# Designing a minibinder for a CarD-like protein

The target is the CarD-like/TRCF RNAP-interacting domain-containing protein from Tissierellia.

Target sequence: MYEIGDKIVYTIHGAGTIIDIQEIEILGNKESYYILQLPINDITVSVPVSDSEGIRPVISKEEGKKVIEILESDTSEMSKNWGKRYRENLEHMKTGNIFEIADIVRNLSVLNEEKGLSASEKKMLDNAKRVMVSELIIAGSLTKEEAIEMIDDAISLE

Starting binder sequence: MEEFLSFDELFELAQEVAEPLLENGKANNPDLDEQFQKVLDKFEENFDEFDAEMFEHYVISAIINFQIEQERKEKQ

In silico complex, binder last:
Amino acid sequence: MYEIGDKIVYTIHGAGTIIDIQEIEILGNKESYYILQLPINDITVSVPVSDSEGIRPVISKEEGKKVIEILESDTSEMSKNWGKRYRENLEHMKTGNIFEIADIVRNLSVLNEEKGLSASEKKMLDNAKRVMVSELIIAGSLTKEEAIEMIDDAISLE
Amino acid sequence: MEEFLSFDELFELAQEVAEPLLENGKANNPDLDEQFQKVLDKFEENFDEFDAEMFEHYVISAIINFQIEQERKEKQ
């Protein structure tokens, strides 16, 4: 159970701050929702209180350092079959595990520079970066620009 | 049709779709469930499952945001 002011991650939206809790009736269902303010573009999204599996607390500052270390490391192995690669990365994205997301960002960023990405993979990279940027902003009390620069510097595409 | 949409583009589309589902800024239309499902079904025919899931969440969020904004205006 989270409270107003708490900083959480909703797996498909990224990290935000709970600014309100509302009981709302939608589609015949009356449920409580966290009103989550995302840091990147001032969007608010509504998260069902009942969706506990999609919600986790924002990572610690030390875990943020591990994210950066992953971005700085050599790429991990990906399937040579583009369809299998996409499905495997999509499954990792759906977990909301920031370390798996960082690995995706590293791998796809390097692949994009070497060979380019499909439209679907470019979208996945953009989505993964957005999620990671939102969490680093909140975990590290950074500006958007600082978080983006930190990620870009860590990947260091030579 | 298969199109790449960013999160911002999906959010904007969801806002545009959500507004007609409301009457007077509230989700109290008795046909709302049916209309919402029709919008989702049409979206799912044209976009992949990930985009459809995100779109659904953004439409619901838009509906809630309109309701919150309307209540705020009434209390001013």
């Amino acid at each position: 159970m989270y409270e107003i002011g708490d900083k959480i991650v909703y797996t498909i939206h990224g990290a935000g701050t709970i600014i309100d809790i509302q009981e709302i009736e939608i589609l015949g269902n009356k449920e409580s929702y966290y009103i989550l303010q995302l840091p990147i573009n001032d969007i608010t999204v509504s998260v069902p209180v009942s969706d506990s599996e999609g919600i986790r607390p924002v990572i610690s500052k030390e875990e943020g350092k591990k994210v950066i270390e992953i971005l700085e490391s050599d790429t991990s192995e990906m399937s040579k079959n583009w369809g299998k690669r996409y499905r495997e990365n999509l499954e990792h994205m759906k977990t909301g595990n920031i370390f798996e997301i960082a690995d995706i960002v590293r791998n796809l960023s390097v692949l994009n520079e070497e060979k380019g990405l499909s439209a679907s993979e470019k979208k996945m990279l953009d989505n993964a970066k957005r999620v990671m940027v939102s969490e680093l902003i909140i975990a590290g009390s950074l500006t958007k620009e600082e978080a983006i620069e930190m990620i870009d510097d860590a990947i260091s595409l030579e | 049709m298969e199109e790449f949409l960013s999160f911002d583009e999906l959010f904007e589309l969801a806002q545009e779709v959500a507004e007609p589902l409301l009457e007077n800024g509230k989700a109290n239309n008795p046909d709302l469930d049916e209309q919402f499902q029709k919008v989702l079904d049409k979206f799912e025919e044209n976009f992949d499952e990930f985009d459809a899931e995100m779109f659904e969440h953004y439409v619901i969020s838009a509906i809630i945001n309109f309701q919150i904004e309307q209540e705020r205006k009434e209390k001013q």

Every structure and binding outcome here is computed by a prediction model, not measured.

## Round 1: D51E/S61N

Does the binder hold the target more tightly or more loosely with D51E/S61N? More loosely, the prediction says. Both substitutions lengthen polar side chains in helix 3, but neither design docks reliably enough for contacts to explain the loss. The starting binder remains the parent sequence.

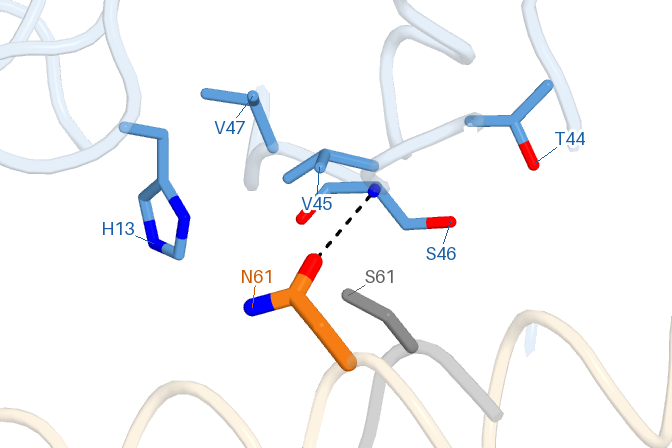
S61N near target His13, Val45 and Ser46, with the old side chain gray, the new one orange and target residues blue. Throughout, dashed lines are the polar contacts of just the one model drawn; the text counts only contacts that most of the models share.

## Round 2: F50H

Does F50H improve or worsen binding? Neither; it is predicted to be about neutral. A smaller, more polar ring in helix 3 leaves the binder's placement uncertain, and the parent sequence stays.

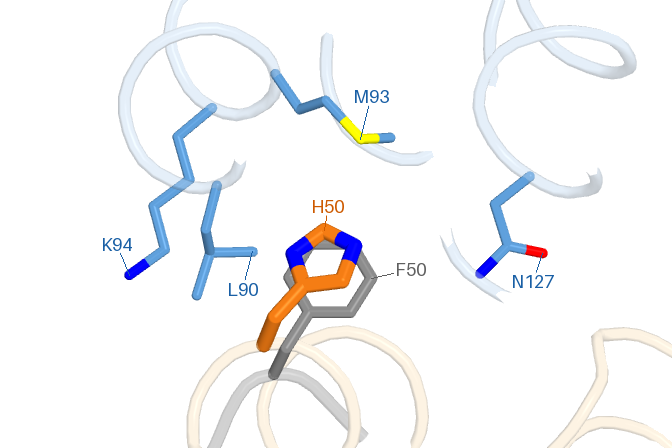
F50H near target Leu90, Met93 and Lys94.

## Round 3: D48E/Y58D

Is D48E/Y58D worth pursuing? Not for predicted binding, which hardly moves. Lengthening a loop acid and trading a helix 3 ring for a carboxylate still gives no settled binding mode, so neither substitution is kept.

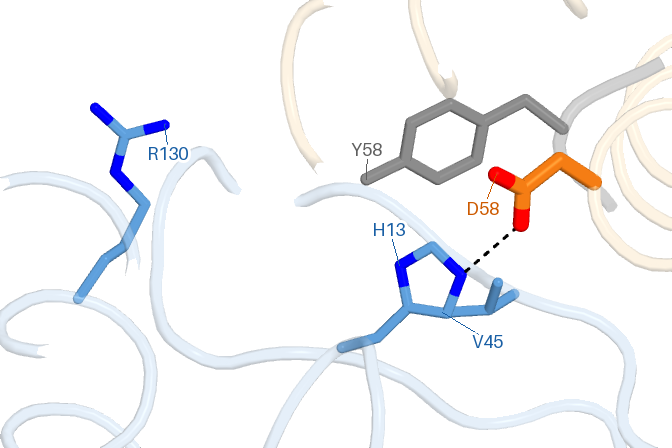
Y58D near target His13, Val45 and Arg130.

## Round 4: S6T

Should we prioritize S6T? Yes; predicted binding rises, and this becomes the parent sequence. The binder now takes a definite position, with its loop residue Thr6 against target Lys123. Threonine's extra methyl group may add contact with the lysine's hydrocarbon stem or steady the loop.

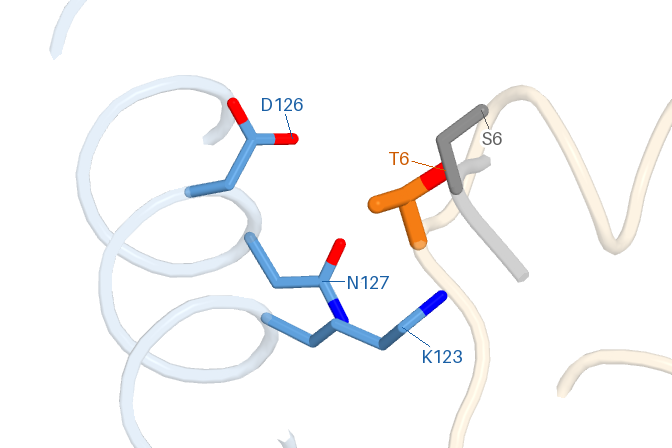
S6T near target Lys123, Asp126 and Asn127.

## Round 5: F4E/E9R/E49D/F50R

Would F4E/E9R/E49D/F50R bind more tightly or more loosely? More loosely in the model, so it is dropped. In the parent sequence, Phe4 rests on target Tyr86 and Ser120, Glu9 forms a salt bridge with target Lys123, Glu49 grazes target Lys94, and Phe50 meets target Ile12, Leu90 and Lys94. The variant no longer docks convincingly. Losing two rings and reversing a charge beside a lysine could each contribute.

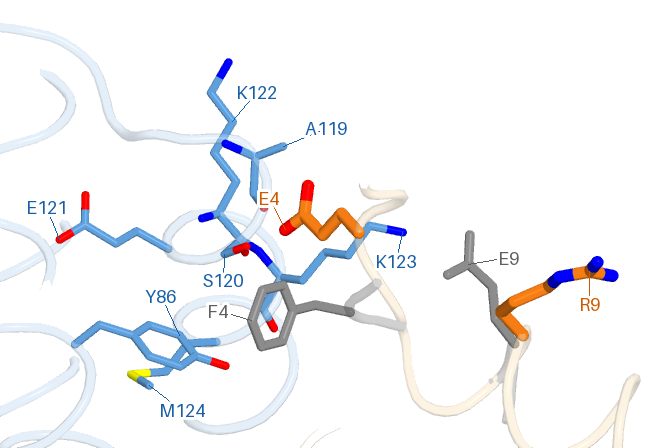
F4E/E9R laid onto the earlier design's pose, near target Tyr86, Ser120 and Lys123.

## Round 6: D33N/I63L

Can you tell whether D33N/I63L improves or worsens binding? It improves computed binding, and both substitutions carry forward. Binder Asp33 leans on target Leu27, which Asn33 only brushes, while binder Leu63 keeps isoleucine's contact with target Ile26. The gain may lie elsewhere: binder Ala27 now nestles against both target residues and forms a backbone-to-backbone hydrogen bond with Leu27.

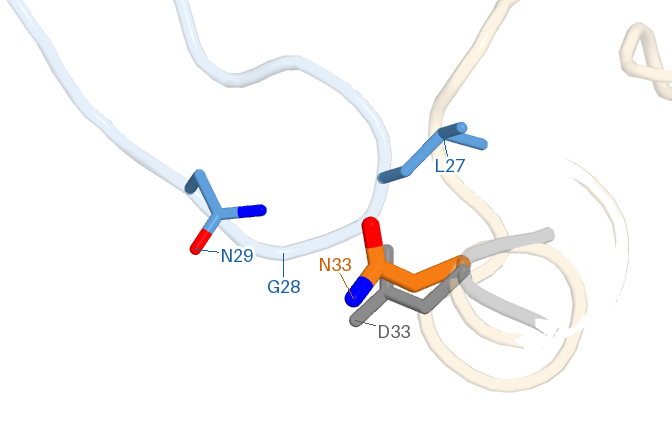
D33N near target Leu27, Gly28 and Asn29.

## Round 7: L5N/P30L

Does L5N/P30L merit following up? No, it is predicted to bind worse and is set aside. The backbone hydrogen bond from binder position 5 moves from target Asn127 to Asp126, and position 30 loses its light touch on target Leu27 and Gly28. The whole binder shifts, gaining some contacts but pulling its Phe7 off target Asn127.

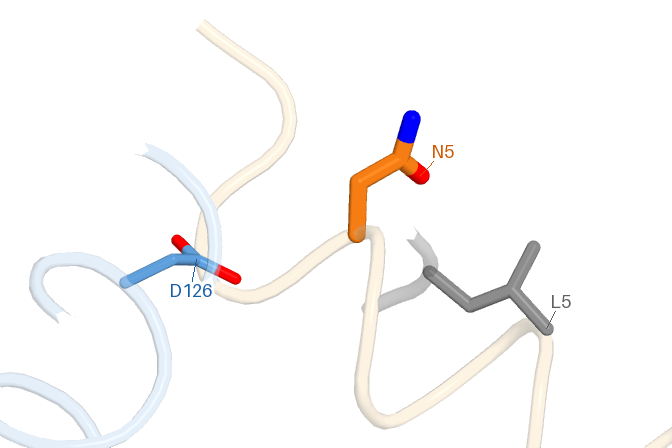
L5N near target Asp126, with the old binder laid onto the new pose.

## Round 8: N65D

Should N65D be high on our list to make? No; predicted binding falls, so binder Asn65 stays. Its amide hydrogen-bonds to both the backbone and the side chain of target Thr44, whereas aspartate keeps only the side-chain bond. The likely reason is that a carboxylate cannot donate a hydrogen to a backbone carbonyl.

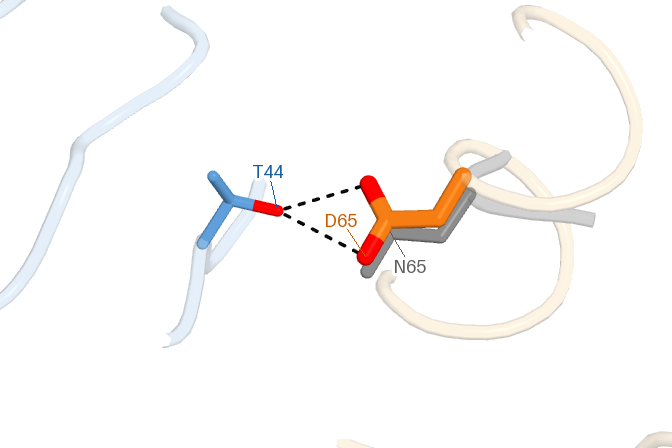
N65D beside target Thr44.

## Round 9: N33R/I64V

Is the grip tighter or looser with N33R/I64V? Tighter, as modelled, giving a new parent sequence. Where Asn33 makes only glancing contact, the binder's longer Arg33 hydrogen-bonds to the backbone of target Ile26 and Leu27 and lies against the latter. Binder Val64 gives up target Ile24 but retains Ile26, Tyr33 and Ser46. Arginine's reach may help, though neither substitution is tested alone.

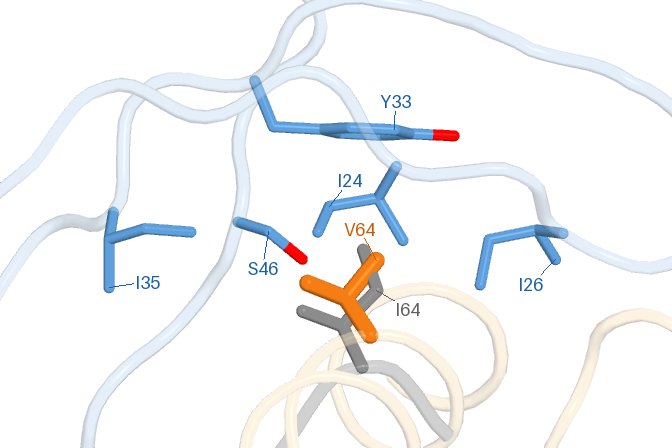
I64V among target Ile24, Ile26, Tyr33 and Ser46.

## Round 10: F11W/Y58L

Does F11W/Y58L help or hurt? It helps predicted binding, and both are kept. Binder Trp11 covers target Ile43 as phenylalanine does, and binder Leu58 keeps target His13 while losing Val45. These contacts do not explain the gain, although binder Asp8 now bonds to target Asn41 and binder His57 meets target Ile12.

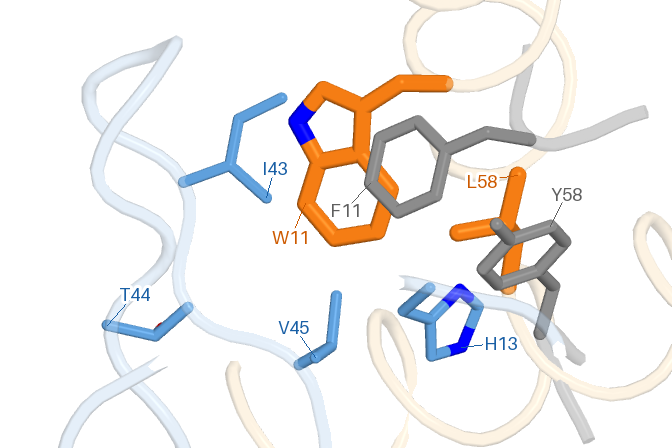
F11W/Y58L near target His13, Ile43 and Val45.

## Round 11: F7S/L63V

Is F7S/L63V worth taking further? No, it is predicted to bind far worse, and the parent sequence stands. Binder Phe7 sits against target Leu38, Ile43 and Arg130; serine hydrogen-bonds to the arginine but abandons both hydrophobic partners. Binder Val63 keeps target Ile26 but falls short of Leu27. Lost nonpolar packing probably outweighs the new bond.

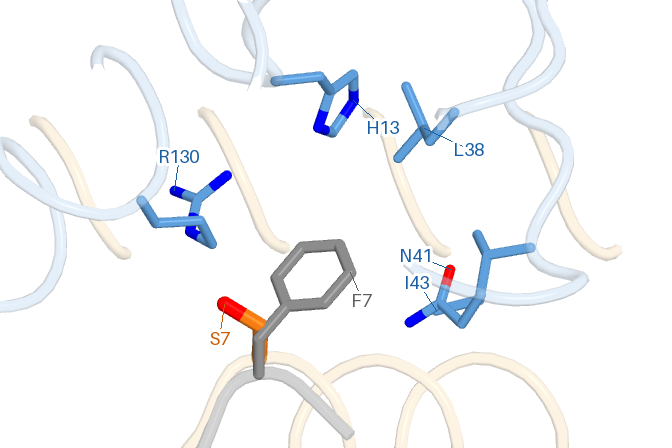
F7S near target Leu38, Ile43 and Arg130.

## Round 12: F7Y/L32M/F50N/H57S

Would you prioritize F7Y/L32M/F50N/H57S? Yes; computed binding rises, and all four join the parent sequence. Binder Tyr7 preserves the ring's contacts and adds packing and a hydrogen bond with target His13. Binder Ser57 also bonds to that histidine, whereas His57 engages target Tyr10 and Ile12.

Binder Asn50 retains only target Leu90 from phenylalanine's broader patch, and binder Met32, like leucine, just skims target Leu27. Supplying polar partners for target His13 is a plausible benefit, but no single substitution can take the credit.

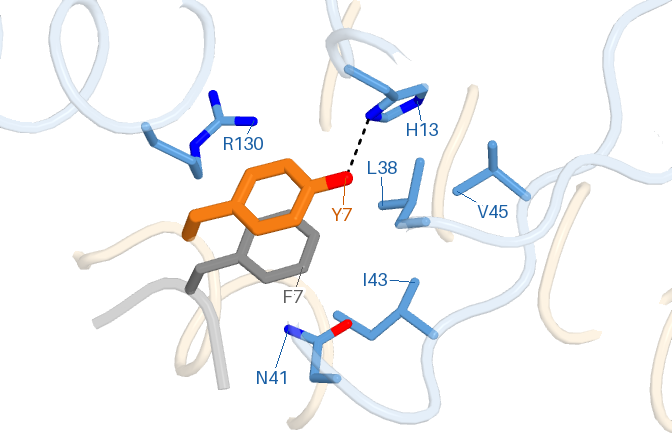
F7Y near target His13, Leu38, Ile43 and Arg130.

## Round 13: Y7W/I60Y

Will Y7W/I60Y bind more tightly or more loosely? More loosely, by prediction, so it is discarded. Binder Trp7 still hydrogen-bonds to target His13 and adds Val45, but neither it nor binder Ser57 packs against the histidine any longer. Binder position 60 switches from target Tyr33 to Ile26. Either bulkier side chain could be disturbing the fit.

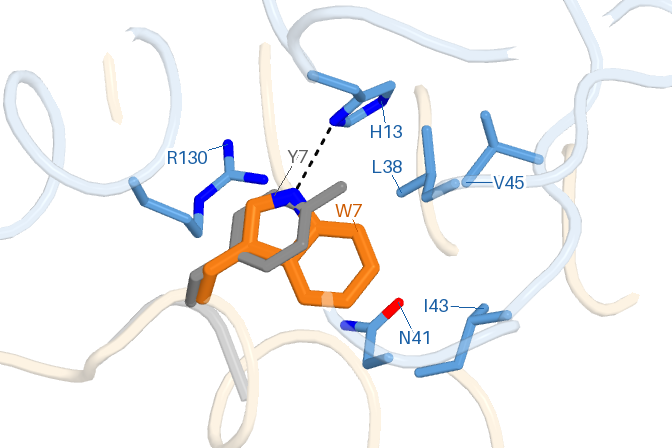
Y7W near target His13, Ile43 and Val45.

## Round 14: F4D/Y7I

Can you say whether F4D/Y7I improves or worsens binding? It worsens predicted binding, and neither substitution is adopted. Binder Phe4 lies across target Ala119, Ser120 and Lys123, a surface aspartate scarcely reaches. Binder Ile7 keeps target Arg130 but loses His13, Leu38 and Ile43. Either site may be missing the breadth of a ring.

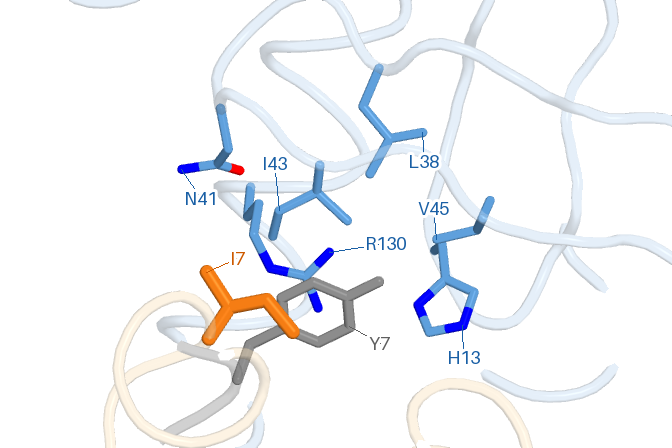
Y7I near target His13, Leu38, Ile43 and Arg130.

## Round 15: S61I

Is S61I one to pursue? No, predicted binding is far worse, so serine stays. Binder Ser61 fits against target Val45 and hydrogen-bonds to the backbone of target Ser46. Isoleucine touches target His13 and Val45 but cannot make that bond, and the salt bridge from binder Asp48 to target Lys123 also disappears. Since asparagine here is part of a losing pair too, the site probably needs both small size and a hydroxyl.

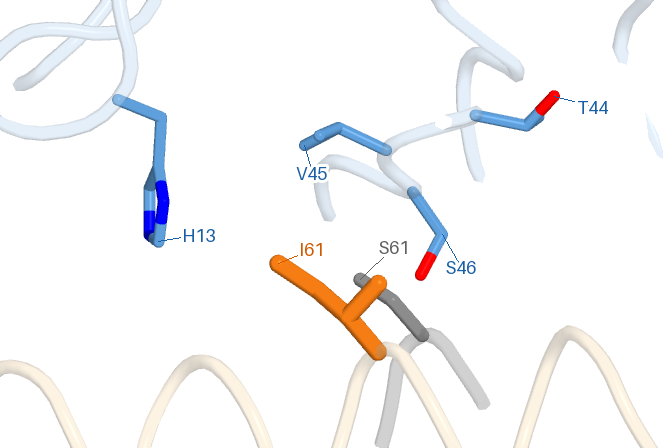
S61I near target His13, Val45 and Ser46.

## Round 16: F4Y/L63Y

Does F4Y/L63Y deserve priority? No; expected binding falls sharply, leaving the parent sequence unchanged. Binder Tyr4 gains target Lys122 and a hydrogen bond to Asp126, but leaves Ala119 and Ser120. Binder Tyr63 keeps target Ile26 but loses Leu27, and binder Val64 slips off Ile26. Again, a new hydrogen bond apparently fails to repay disrupted packing.

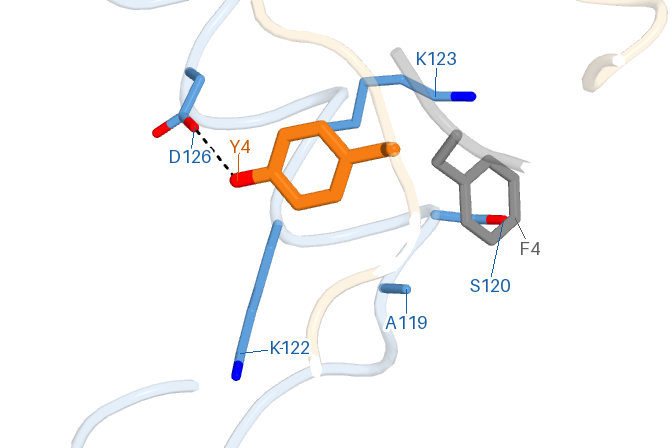
F4Y near target Ala119, Ser120, Lys123 and Asp126.

## What the target wants

The best design comes from round 12 and is predicted to bind far better than the start, with a confidently modelled interface. It carries S6T/F7Y/F11W/L32M/D33R/F50N/H57S/Y58L/I63L/I64V.

Final binder sequence: MEEFLTYDELWELAQEVAEPLLENGKANNPDMREQFQKVLDKFEENFDENDAEMFESLVISALVNFQIEQERKEKQ

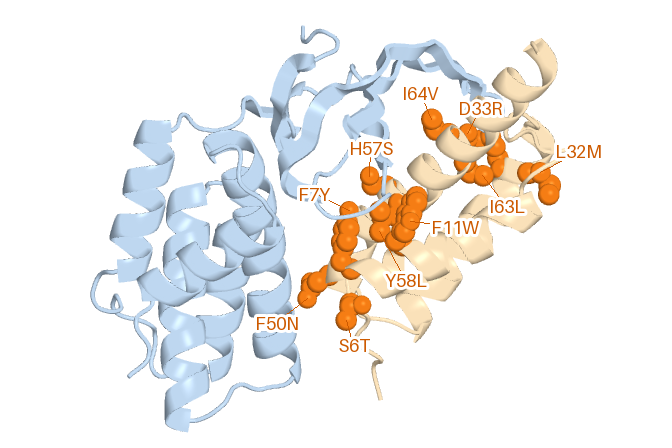
The final complex, with the target pale blue, the binder pale orange and side chains that differ from the start as orange spheres.

Single substitutions give the firmest lessons. The predictions favor binder Ser61 and Asn65, which hydrogen-bond to the target's strand backbone at Ser46 and Thr44, respectively. They also favor threonine over serine at binder position 6, although its contact does not persist in the final complex.

Combined substitutions suggest the rest. On the binder, the predictions favor Phe4 against the target helix around Ser120, Tyr7 spanning target His13, Leu38, Ile43 and Arg130, and Trp11 on target Ile43. Binder Ser57 and Leu58 flank target His13, while binder Arg33, Leu63 and Val64 hold the target's Ile24 to Leu27 stretch through backbone bonding and nonpolar packing. Acids at binder positions 48 and 51 pair with target Lys123.

The predictions argue against bulk at binder position 61 and an acid at 65. More tentatively, they disfavor an acid or tyrosine at 4, losing the ring at 7, and replacing leucine at 63 with the shorter valine or larger tyrosine.